# Designing a minibinder for a LuxR family regulator

The target is a regulatory LuxR family protein from Pseudonocardia, and the sequence used may represent just one of its domains.

Target sequence: MPTDVPVLVVGPNDLVTTSVGTALSARGFAVHAWTGAGPLPAPPARGGVAVVNLDVPDPAERVSYAVVAGWSVLVLGRASEPERTAAAVAAGAHAQLSRRAPLDALVHEVAELREGRPGMTEDQRAAWMAVHHRVLLDVDAGRRRLDLLTDREFEVLQRMERGQKAAEISAEARVAMSTVRSHIRSILTKLEVNSQQRAVELYRDTRRHARRTRTGVEDLVPGR

The site has two neighbouring parts: a helix with its flanking loops and strand, and a loop leading into another helix. The binder is a 63-residue miniprotein with three helices.

Starting binder: MSFSSSKERDANLEKLQKYLIEKGYISDPVDLSPFFEATDISIDELVESILEYAREKKRKEKK

Structure prediction before any mutation:
């Protein structure tokens, strides 16, 4: 019976999340919405399926909350952002679908998870784990390059990240323009990038991963 | 303005209607149930179809 366990649709109050819930409800599933950012309630003893929209600020954390609570987790991701899906699989997601997949595939995967069947083959899961590990290696490499910066260079990079141009940096730090340009050139060389924009992107990427990365959370229950 | 007689399906369609009204996509409830009878379209296609329909409805309401 497709309605004998709950389906929790997790995501923001947006058109995608609401439409997914409505589509599943139209096929007879008992669908509830969850828009909260924190821990999820446990499913009933008979089980439950959580469908998680990855189009949120901290998608892997959301997935981890659902897995830890005991839900069977299907994630919905964008094909253009495979790193989000990879992080979700690493956080313990049992199945994944692209938002480009047919609605019949969504219904099928929810039904399979309800029955306790695997949502991914070993090969599919390994492929996603490889994507995730490559992303983590890239972030680690960026962090190591940032460690090569002097305190002055790092201050200049922080000002660039705030949107300051070289002239503004020169004026506010009371440093000659030639000195600012030399710092910028050294930053680009040490970070192995060819533009200020790329340097700022690398800095922002490493800050995001450092703030939210917890080894236990991202690796907690990969295969449960 | 048509809602399904199924109690649970009506509740989810009603939530979607409220979302569209709250965001200004439509002014009054519309029958969205036909969009959810299709099975071979994607989630993105479903969402796009709903948005296109809502924009056309809003355009006609301005007349």
């Amino acid at each position: 019976m497709p309605t004998d366990v709950p389906v929790l649709v997790v995501g923001p109050n947006d058109l995608v999340t609401t439409s997914v819930g409505t589509a599943l409800s139209a096929r007879g599933f008992a669908v509830h919405a969850w828009t909260g950012a924190g821990p999820l309630p446990a499913p009933p003893a008979r089980g439950g399926v959580a469908v998680v929209n990855l189009d949120v600020p901290d998608p892997a954390e959301r997935v981890s909350y659902a897995v830890v609570a005991g839900w069977s987790v299907l994630v919905l991701g964008r094909a253009s952002e495979p790193e989000r899906t990879a992080a979700a699989v690493a956080a313990g997601a049992h199945a994944q679908l692209s938002r480009r997949a047919p609605l019949d595939a969504l219904v099928h995967e929810v039904a399979e998870l309800r029955e306790g069947r695997p949502g991914m083959t070993e090969d599919q899961r390994a492929a996603w784990m490889a994507v995730h590990h490559r992303v983590l290696l890239d972030v680690d490499a960026g962090r190591r390059r940032l460690d090569l910066l002097t305190d002055r260079e790092f201050e200049v990079l922080q000002r660039m990240e705030r949107g300051q141009k070289a002239a503004e940096i020169s004026a506010e730090a009371r440093v000659a323009m030639s000195t600012v340009r030399s710092h910028i050139r050294s930053i680009l060389t040490k970070l192995e990038v060819n533009s200020q924009q790329r340097a700022v992107e690398l800095y922002r990427d490493t800050r995001r991963h450092a703030r939210r990365t917890r080894t236990g959370v991202e690796d907690l229950v990969p295969g449960r | 303005m048509s809602f399904s007689s199924s109690k649970e399906r009506d509740a989810n369609l009603e939530k979607l209607q409220k979302y569209l009204i709250e965001k200004g996509y439509i002014s009054d409830p519309v029958d969205l149930s036909p969009f959810f009878e299709a099975t071979d379209i994607s989630i993105d296609e479903l969402v796009e179809s709903i948005l296109e329909y809502a924009r056309e409805k809003k355009r006609k309401e301005k007349k």

Every structure and change in binding described here is a computer prediction, not an experimental observation. Each trial mutates the template, meaning the best binder so far, and is compared with it. Mutated positions always belong to the binder.

## Trial 1

Leu16 grazes the target helix around Ser19, Ile43 rests on target Val20, Leu76 and Arg99, and Val47 lies against target Leu15 and Val16. Does mutating leucine 16 to glutamine, isoleucine 43 to phenylalanine and valine 47 to aspartate make the binder less effective?

Prediction: Yes, much less effective, and the template stays. No reliable binding arrangement emerges. Placing a charge against nonpolar target residues at position 47 is a plausible cause, though either other mutation could contribute.

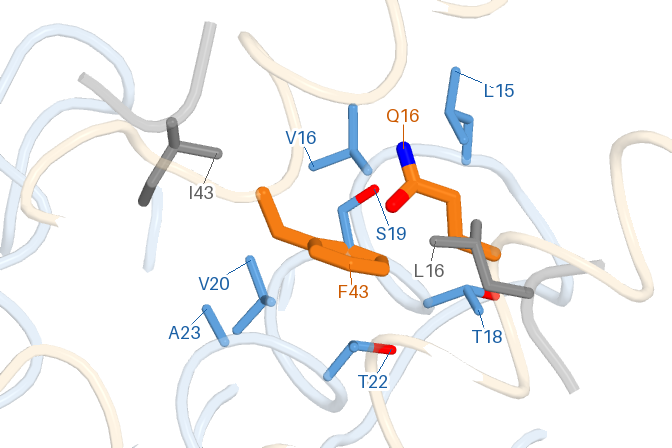
Isoleucine 43 to phenylalanine and leucine 16 to glutamine, overlaid on the template's pose near target Leu15, Ser19 and Val20, with old side chains gray, new ones orange and target residues blue. Only one of the repeated predictions is pictured each time, with dashes for its possible hydrogen bonds; the text goes by what most predictions agree on, which may be fewer bonds.

## Trial 2

Leu13 leans on target Thr22, while in a binder loop Asp40 brushes target Pro102 and Ser42 meets target Arg100. What is the likely effect of leucine 13 to alanine, aspartate 40 to tryptophan and serine 42 to tyrosine?

Prediction: Likely a large loss in binding, so the template is kept. The variant cannot be placed with confidence. Two bulky rings may crowd the loop, and alanine offers less surface for packing.

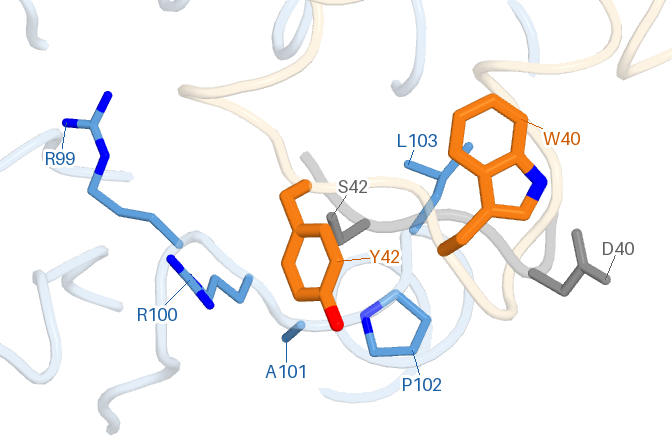
Serine 42 to tyrosine and aspartate 40 to tryptophan beside target Arg99 to Leu103.

## Trial 3

Arg9, in the first helix, touches target Ala26. Ser33 has no lasting contact, and Ala38's backbone hydrogen-bonds to target Arg27. Would arginine 9 to phenylalanine, serine 33 to threonine and alanine 38 to methionine make the binder better?

Prediction: Probably, yes, and all three enter the template. Phe9 covers target Thr22, Ser25 and Ala26, while Thr33 stays off the interface and Met38 keeps the backbone bond. Binder Phe3 and Ile41 also gain packing. A flat ring may suit these small target side chains, although its effect is not isolated.

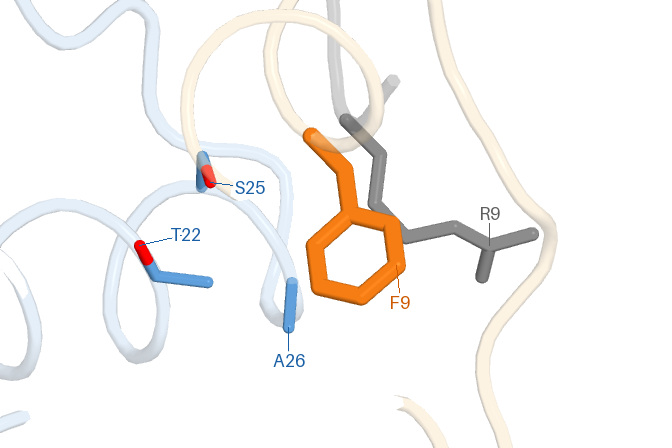
Arginine 9 to phenylalanine beside target Thr22, Ser25 and Ala26.

## Trial 4

Asn12 sits against target Thr22 and bonds to it through its backbone. Thr39 skims the target around Leu103, and Asp40 lies near the like-charged target Asp104. Could you tell me whether affinity rises or falls with asparagine 12 to isoleucine, threonine 39 to glutamine and aspartate 40 to tyrosine?

Prediction: It falls sharply, and the mutations are dropped. Ile12 still touches target Thr22, but the bond goes, as does binder Phe9's contact there. Gln39 and Tyr40 contribute little contact. Any relief of charge repulsion seems to be outweighed, perhaps by poorer seating of the first helix.

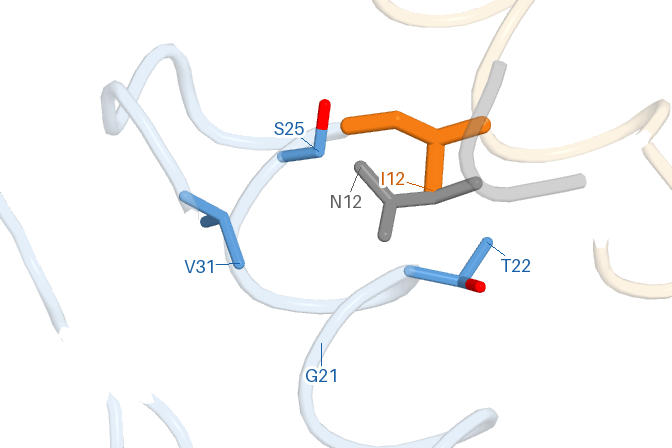
Asparagine 12 to isoleucine near target Gly21, Thr22, Ser25 and Val31.

## Trial 5

Phe36, in the second helix, lies across target Ser19, Thr22 and Ala23, with its backbone bonded to target Arg27. Does phenylalanine 36 to methionine favour or disfavour binding?

Prediction: It strongly disfavours binding, so Phe36 stays. This mutation alone leaves no dependable pose. Methionine is also nonpolar, which suggests that shape or rigidity matters here as well.

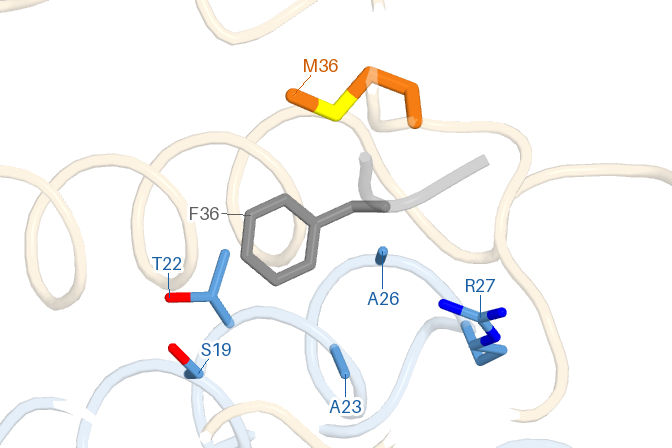
Phenylalanine 36 to methionine, overlaid on the template's pose near target Ser19, Thr22, Ala23 and Arg27.

## Trial 6

Asn12 and Phe36 both touch target Thr22, while Ile41 packs against target Leu103 and shares a backbone hydrogen bond with it. Which way does binding move with asparagine 12 to glutamine, phenylalanine 36 to methionine and isoleucine 41 to valine?

Prediction: Steeply downward, leaving the template in place. Again the pose is uncertain. Met36 does this by itself, so we learn only that the other two mutations fail to rescue it.

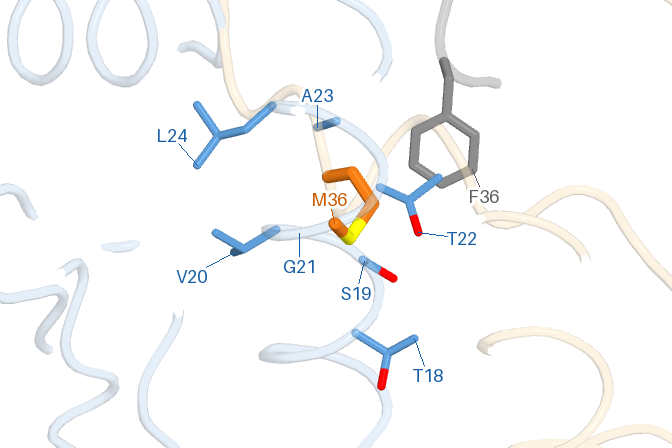
Phenylalanine 36 to methionine, overlaid on the template's pose along target Thr18 to Leu24.

## Trial 7

Phe9 covers target Thr22, Ser25 and Ala26, Tyr19 lies on target Asn13, Asp14 and Leu15, and Leu46 just reaches target Ser19 and Leu103. Do phenylalanine 9 to asparagine, tyrosine 19 to histidine and leucine 46 to isoleucine weaken binding?

Prediction: Yes, binding is weaker, and the template holds. Asn9 bonds to the backbone of target Ser25 but leaves Thr22 and Ala26. His19 loses target Asn13, and although Ile46 meets target Leu103, binder Ile43 loses packing. The new contacts apparently do not repay the lost coverage.

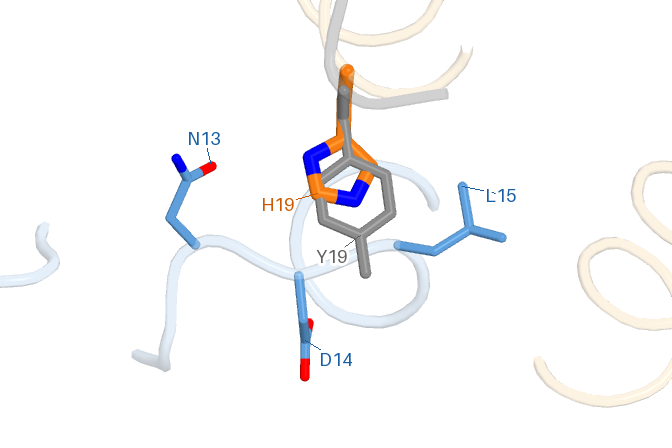
Tyrosine 19 to histidine beside target Asn13, Asp14 and Leu15.

## Trial 8

In the current template, Glu8 of the first helix only brushes target Ser25. What is the likely effect of glutamate 8 to asparagine?

Prediction: Likely a gain in binding, and Asn8 joins the template. It nestles against target Ala30 and Val31 and hydrogen-bonds to Val31's backbone. Binder Asn12 now bonds to that backbone too. A short, neutral amide can both donate and accept hydrogen bonds, which probably suits this strand edge.

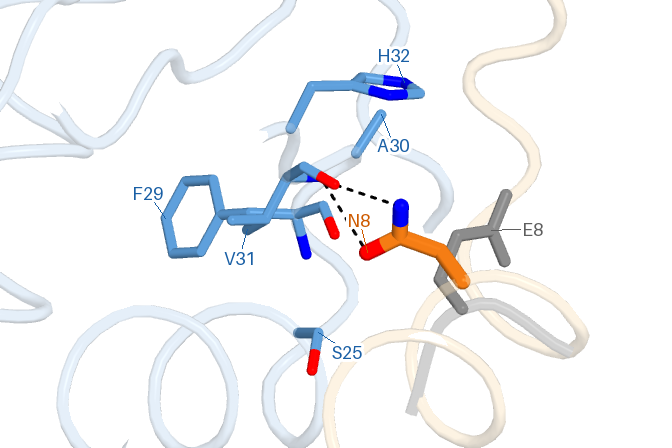
Glutamate 8 to asparagine near target Ser25, Ala30 and Val31.

## Trial 9

Phe9 and Phe36 both rest on the target helix around Thr22, and Thr39 shares a backbone bond with target Asp104. Would phenylalanine 9 to serine, phenylalanine 36 to histidine and threonine 39 to histidine improve the binder?

Prediction: Probably not; it looks far worse and is set aside. Ser9 only grazes target Ser25, whereas His36 keeps the old packing partners and His39 bonds to target Asp104. Lost coverage at position 9 is a likely cause, but added polarity at 36 may also cost something.

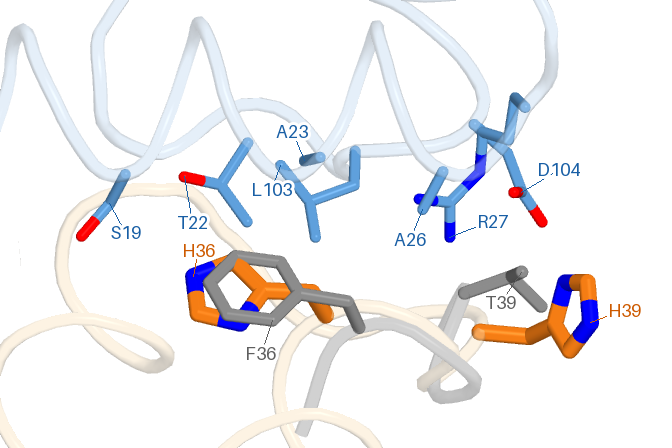
Phenylalanine 36 to histidine and threonine 39 to histidine near target Thr22, Ala23, Arg27 and Asp104.

## Trial 10

Leu13, in the first helix, packs against target Thr22. Can you say whether leucine 13 to phenylalanine gains or loses affinity?

Prediction: Neither gain nor loss, so Leu13 remains. The ring touches the same threonine, while binder Asn12 loses its packing there. Extra bulk seems to find no additional surface.

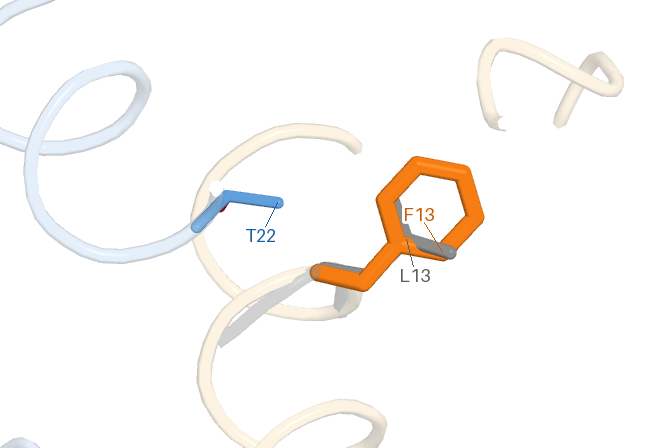
Leucine 13 to phenylalanine beside target Thr22.

## Trial 11

Ser5 has no stable contact. Asn12 fits among target Gly21, Thr22, Ser25 and Val31, and Phe36 spans target Ser19, Thr22 and Ala23. Do serine 5 to lysine, asparagine 12 to histidine and phenylalanine 36 to leucine favour or disfavour binding?

Prediction: They disfavour binding, and none is kept. Lys5 reaches target Ala26, but Leu36 loses target Ser19. His12 retains both hydrogen bonds yet leaves target Gly21, and binder Asn8 loses its packing. The larger histidine may disturb the fit beside the strand.

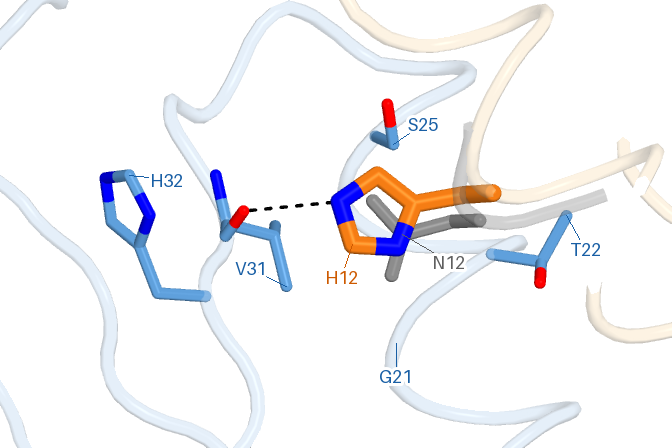
Asparagine 12 to histidine among target Gly21, Thr22, Ser25 and Val31.

## Trial 12

Phe3 now has no steady partner, Phe36 lies on the target helix, and Thr39's backbone bonds to target Asp104. Where does binding go with phenylalanine 3 to lysine, phenylalanine 36 to isoleucine and threonine 39 to glutamate?

Prediction: Nowhere; it stays about flat, and the template is unchanged. Lys3 remains free, Ile36 packs only on target Thr22 and bonds through its backbone to Arg27, and Glu39 approaches the like-charged target Asp104. Binder Leu16 gains packing on target Thr22, but the contacts do not fully explain the tolerance. A ring at 36 appears dispensable in this combination.

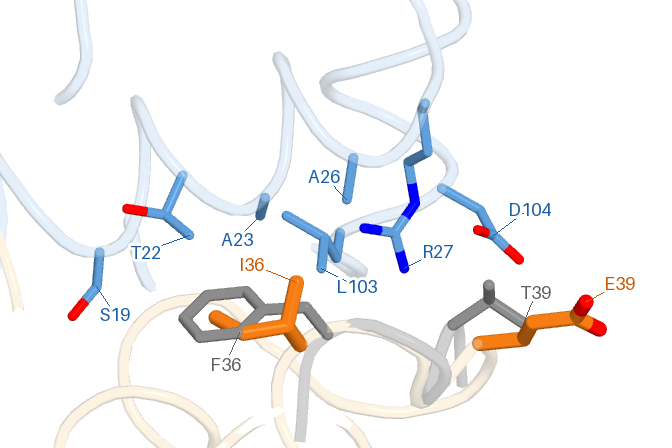
Phenylalanine 36 to isoleucine and threonine 39 to glutamate near target Thr22, Arg27 and Asp104.

## Trial 13

Ser2 makes no regular contact, Phe9 covers target Thr22, Ser25 and Ala26, and Asn12 bridges the target helix and Val31. Do serine 2 to threonine, phenylalanine 9 to glutamine and asparagine 12 to serine make the binder less effective?

Prediction: Yes, far less effective, so the template stands. Thr2 stays free and Gln9 misses target Thr22. Ser12 bonds to target Ser25 but loses Val31, and binder Asn8 leaves target Ala30. Together these changes probably loosen the first helix's grip.

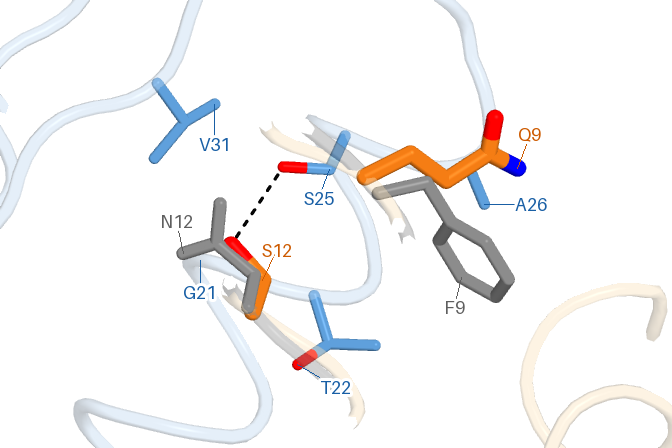
Asparagine 12 to serine and phenylalanine 9 to glutamine near target Thr22, Ser25, Ala26 and Val31.

## Trial 14

Phe3 sits in the binder's opening loop without a lasting target contact. What is the likely effect of phenylalanine 3 to tyrosine?

Prediction: Likely no real change, and Phe3 stays. Tyrosine also makes no steady contact, so its hydroxyl presumably has nothing to engage.

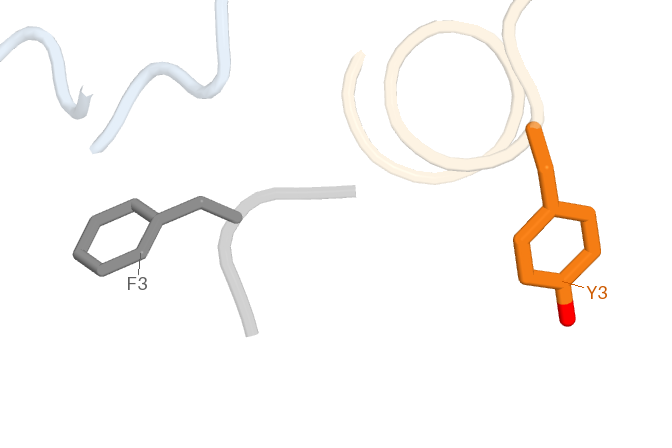
Phenylalanine 3 to tyrosine, with the template overlaid on the new pose and no target residue near enough to draw.

## Trial 15

Lys15 grazes target Ala33, and Thr39's backbone bonds to target Asp104. Asp44, in the third helix, forms a backbone bond and a salt bridge with target Arg99. Would lysine 15 to isoleucine, threonine 39 to lysine and aspartate 44 to glutamate make the binder better?

Prediction: Probably, yes, and all three are carried forward. Ile15 lightly touches target Thr18 and Ala33, and Lys39 has no steady partner. Glu44 keeps the backbone bond but moves its salt bridge to target Arg100, while binder Ile43 shifts from target Leu76 to Leu103. The longer acid may allow better seating, though no mutation can be credited alone.

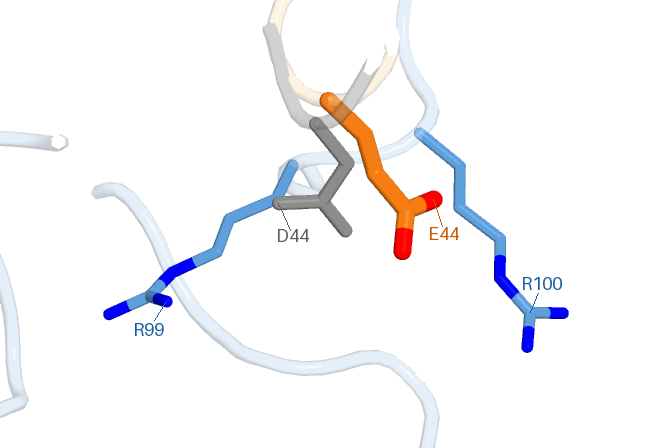
Aspartate 44 to glutamate beside target Arg99 and Arg100.

## The resulting design

The best design comes from trial 15 and also carries the mutations from trials 3 and 8. It is predicted to bind far better than the start, with a confidently modelled interface.

Final binder: MSFSSSKNFDANLEILQKYLIEKGYISDPVDLTPFFEMKDISIEELVESILEYAREKKRKEKK

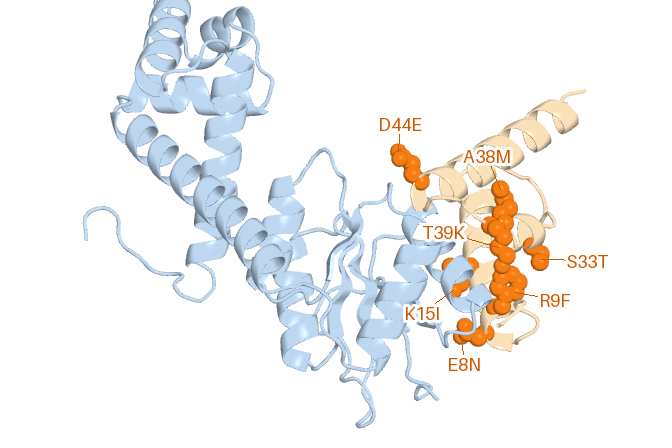
The final complex, with the target pale blue, the binder pale orange and side chains that differ from the start as orange spheres.

## What this target wants

Along the target's Thr22 to Ala26 surface, the predictions favour nonpolar cover from binder Phe9, Leu13 and Phe36. Every variant with a small or medium polar residue at 9 fares worse, though always alongside other mutations. Avoid methionine at 36; isoleucine is tolerated there in one combination.

At the backbone of target Val31, they favour short amides at binder positions 8 and 12. Asn8 is the one gain traced to a single mutation, and no variant replacing Asn12 keeps up with its template.

Around target Arg99 to Leu103, the favoured design combines backbone hydrogen bonds, nonpolar Ile41 and Ile43, and an acid at 44. Binder Tyr19, Val47 and Leu51 cover target Leu15. Charge at 47 and paired large rings at 40 and 42 are best treated as suspect, while extra bulk at 3 or 13 brings no predicted benefit.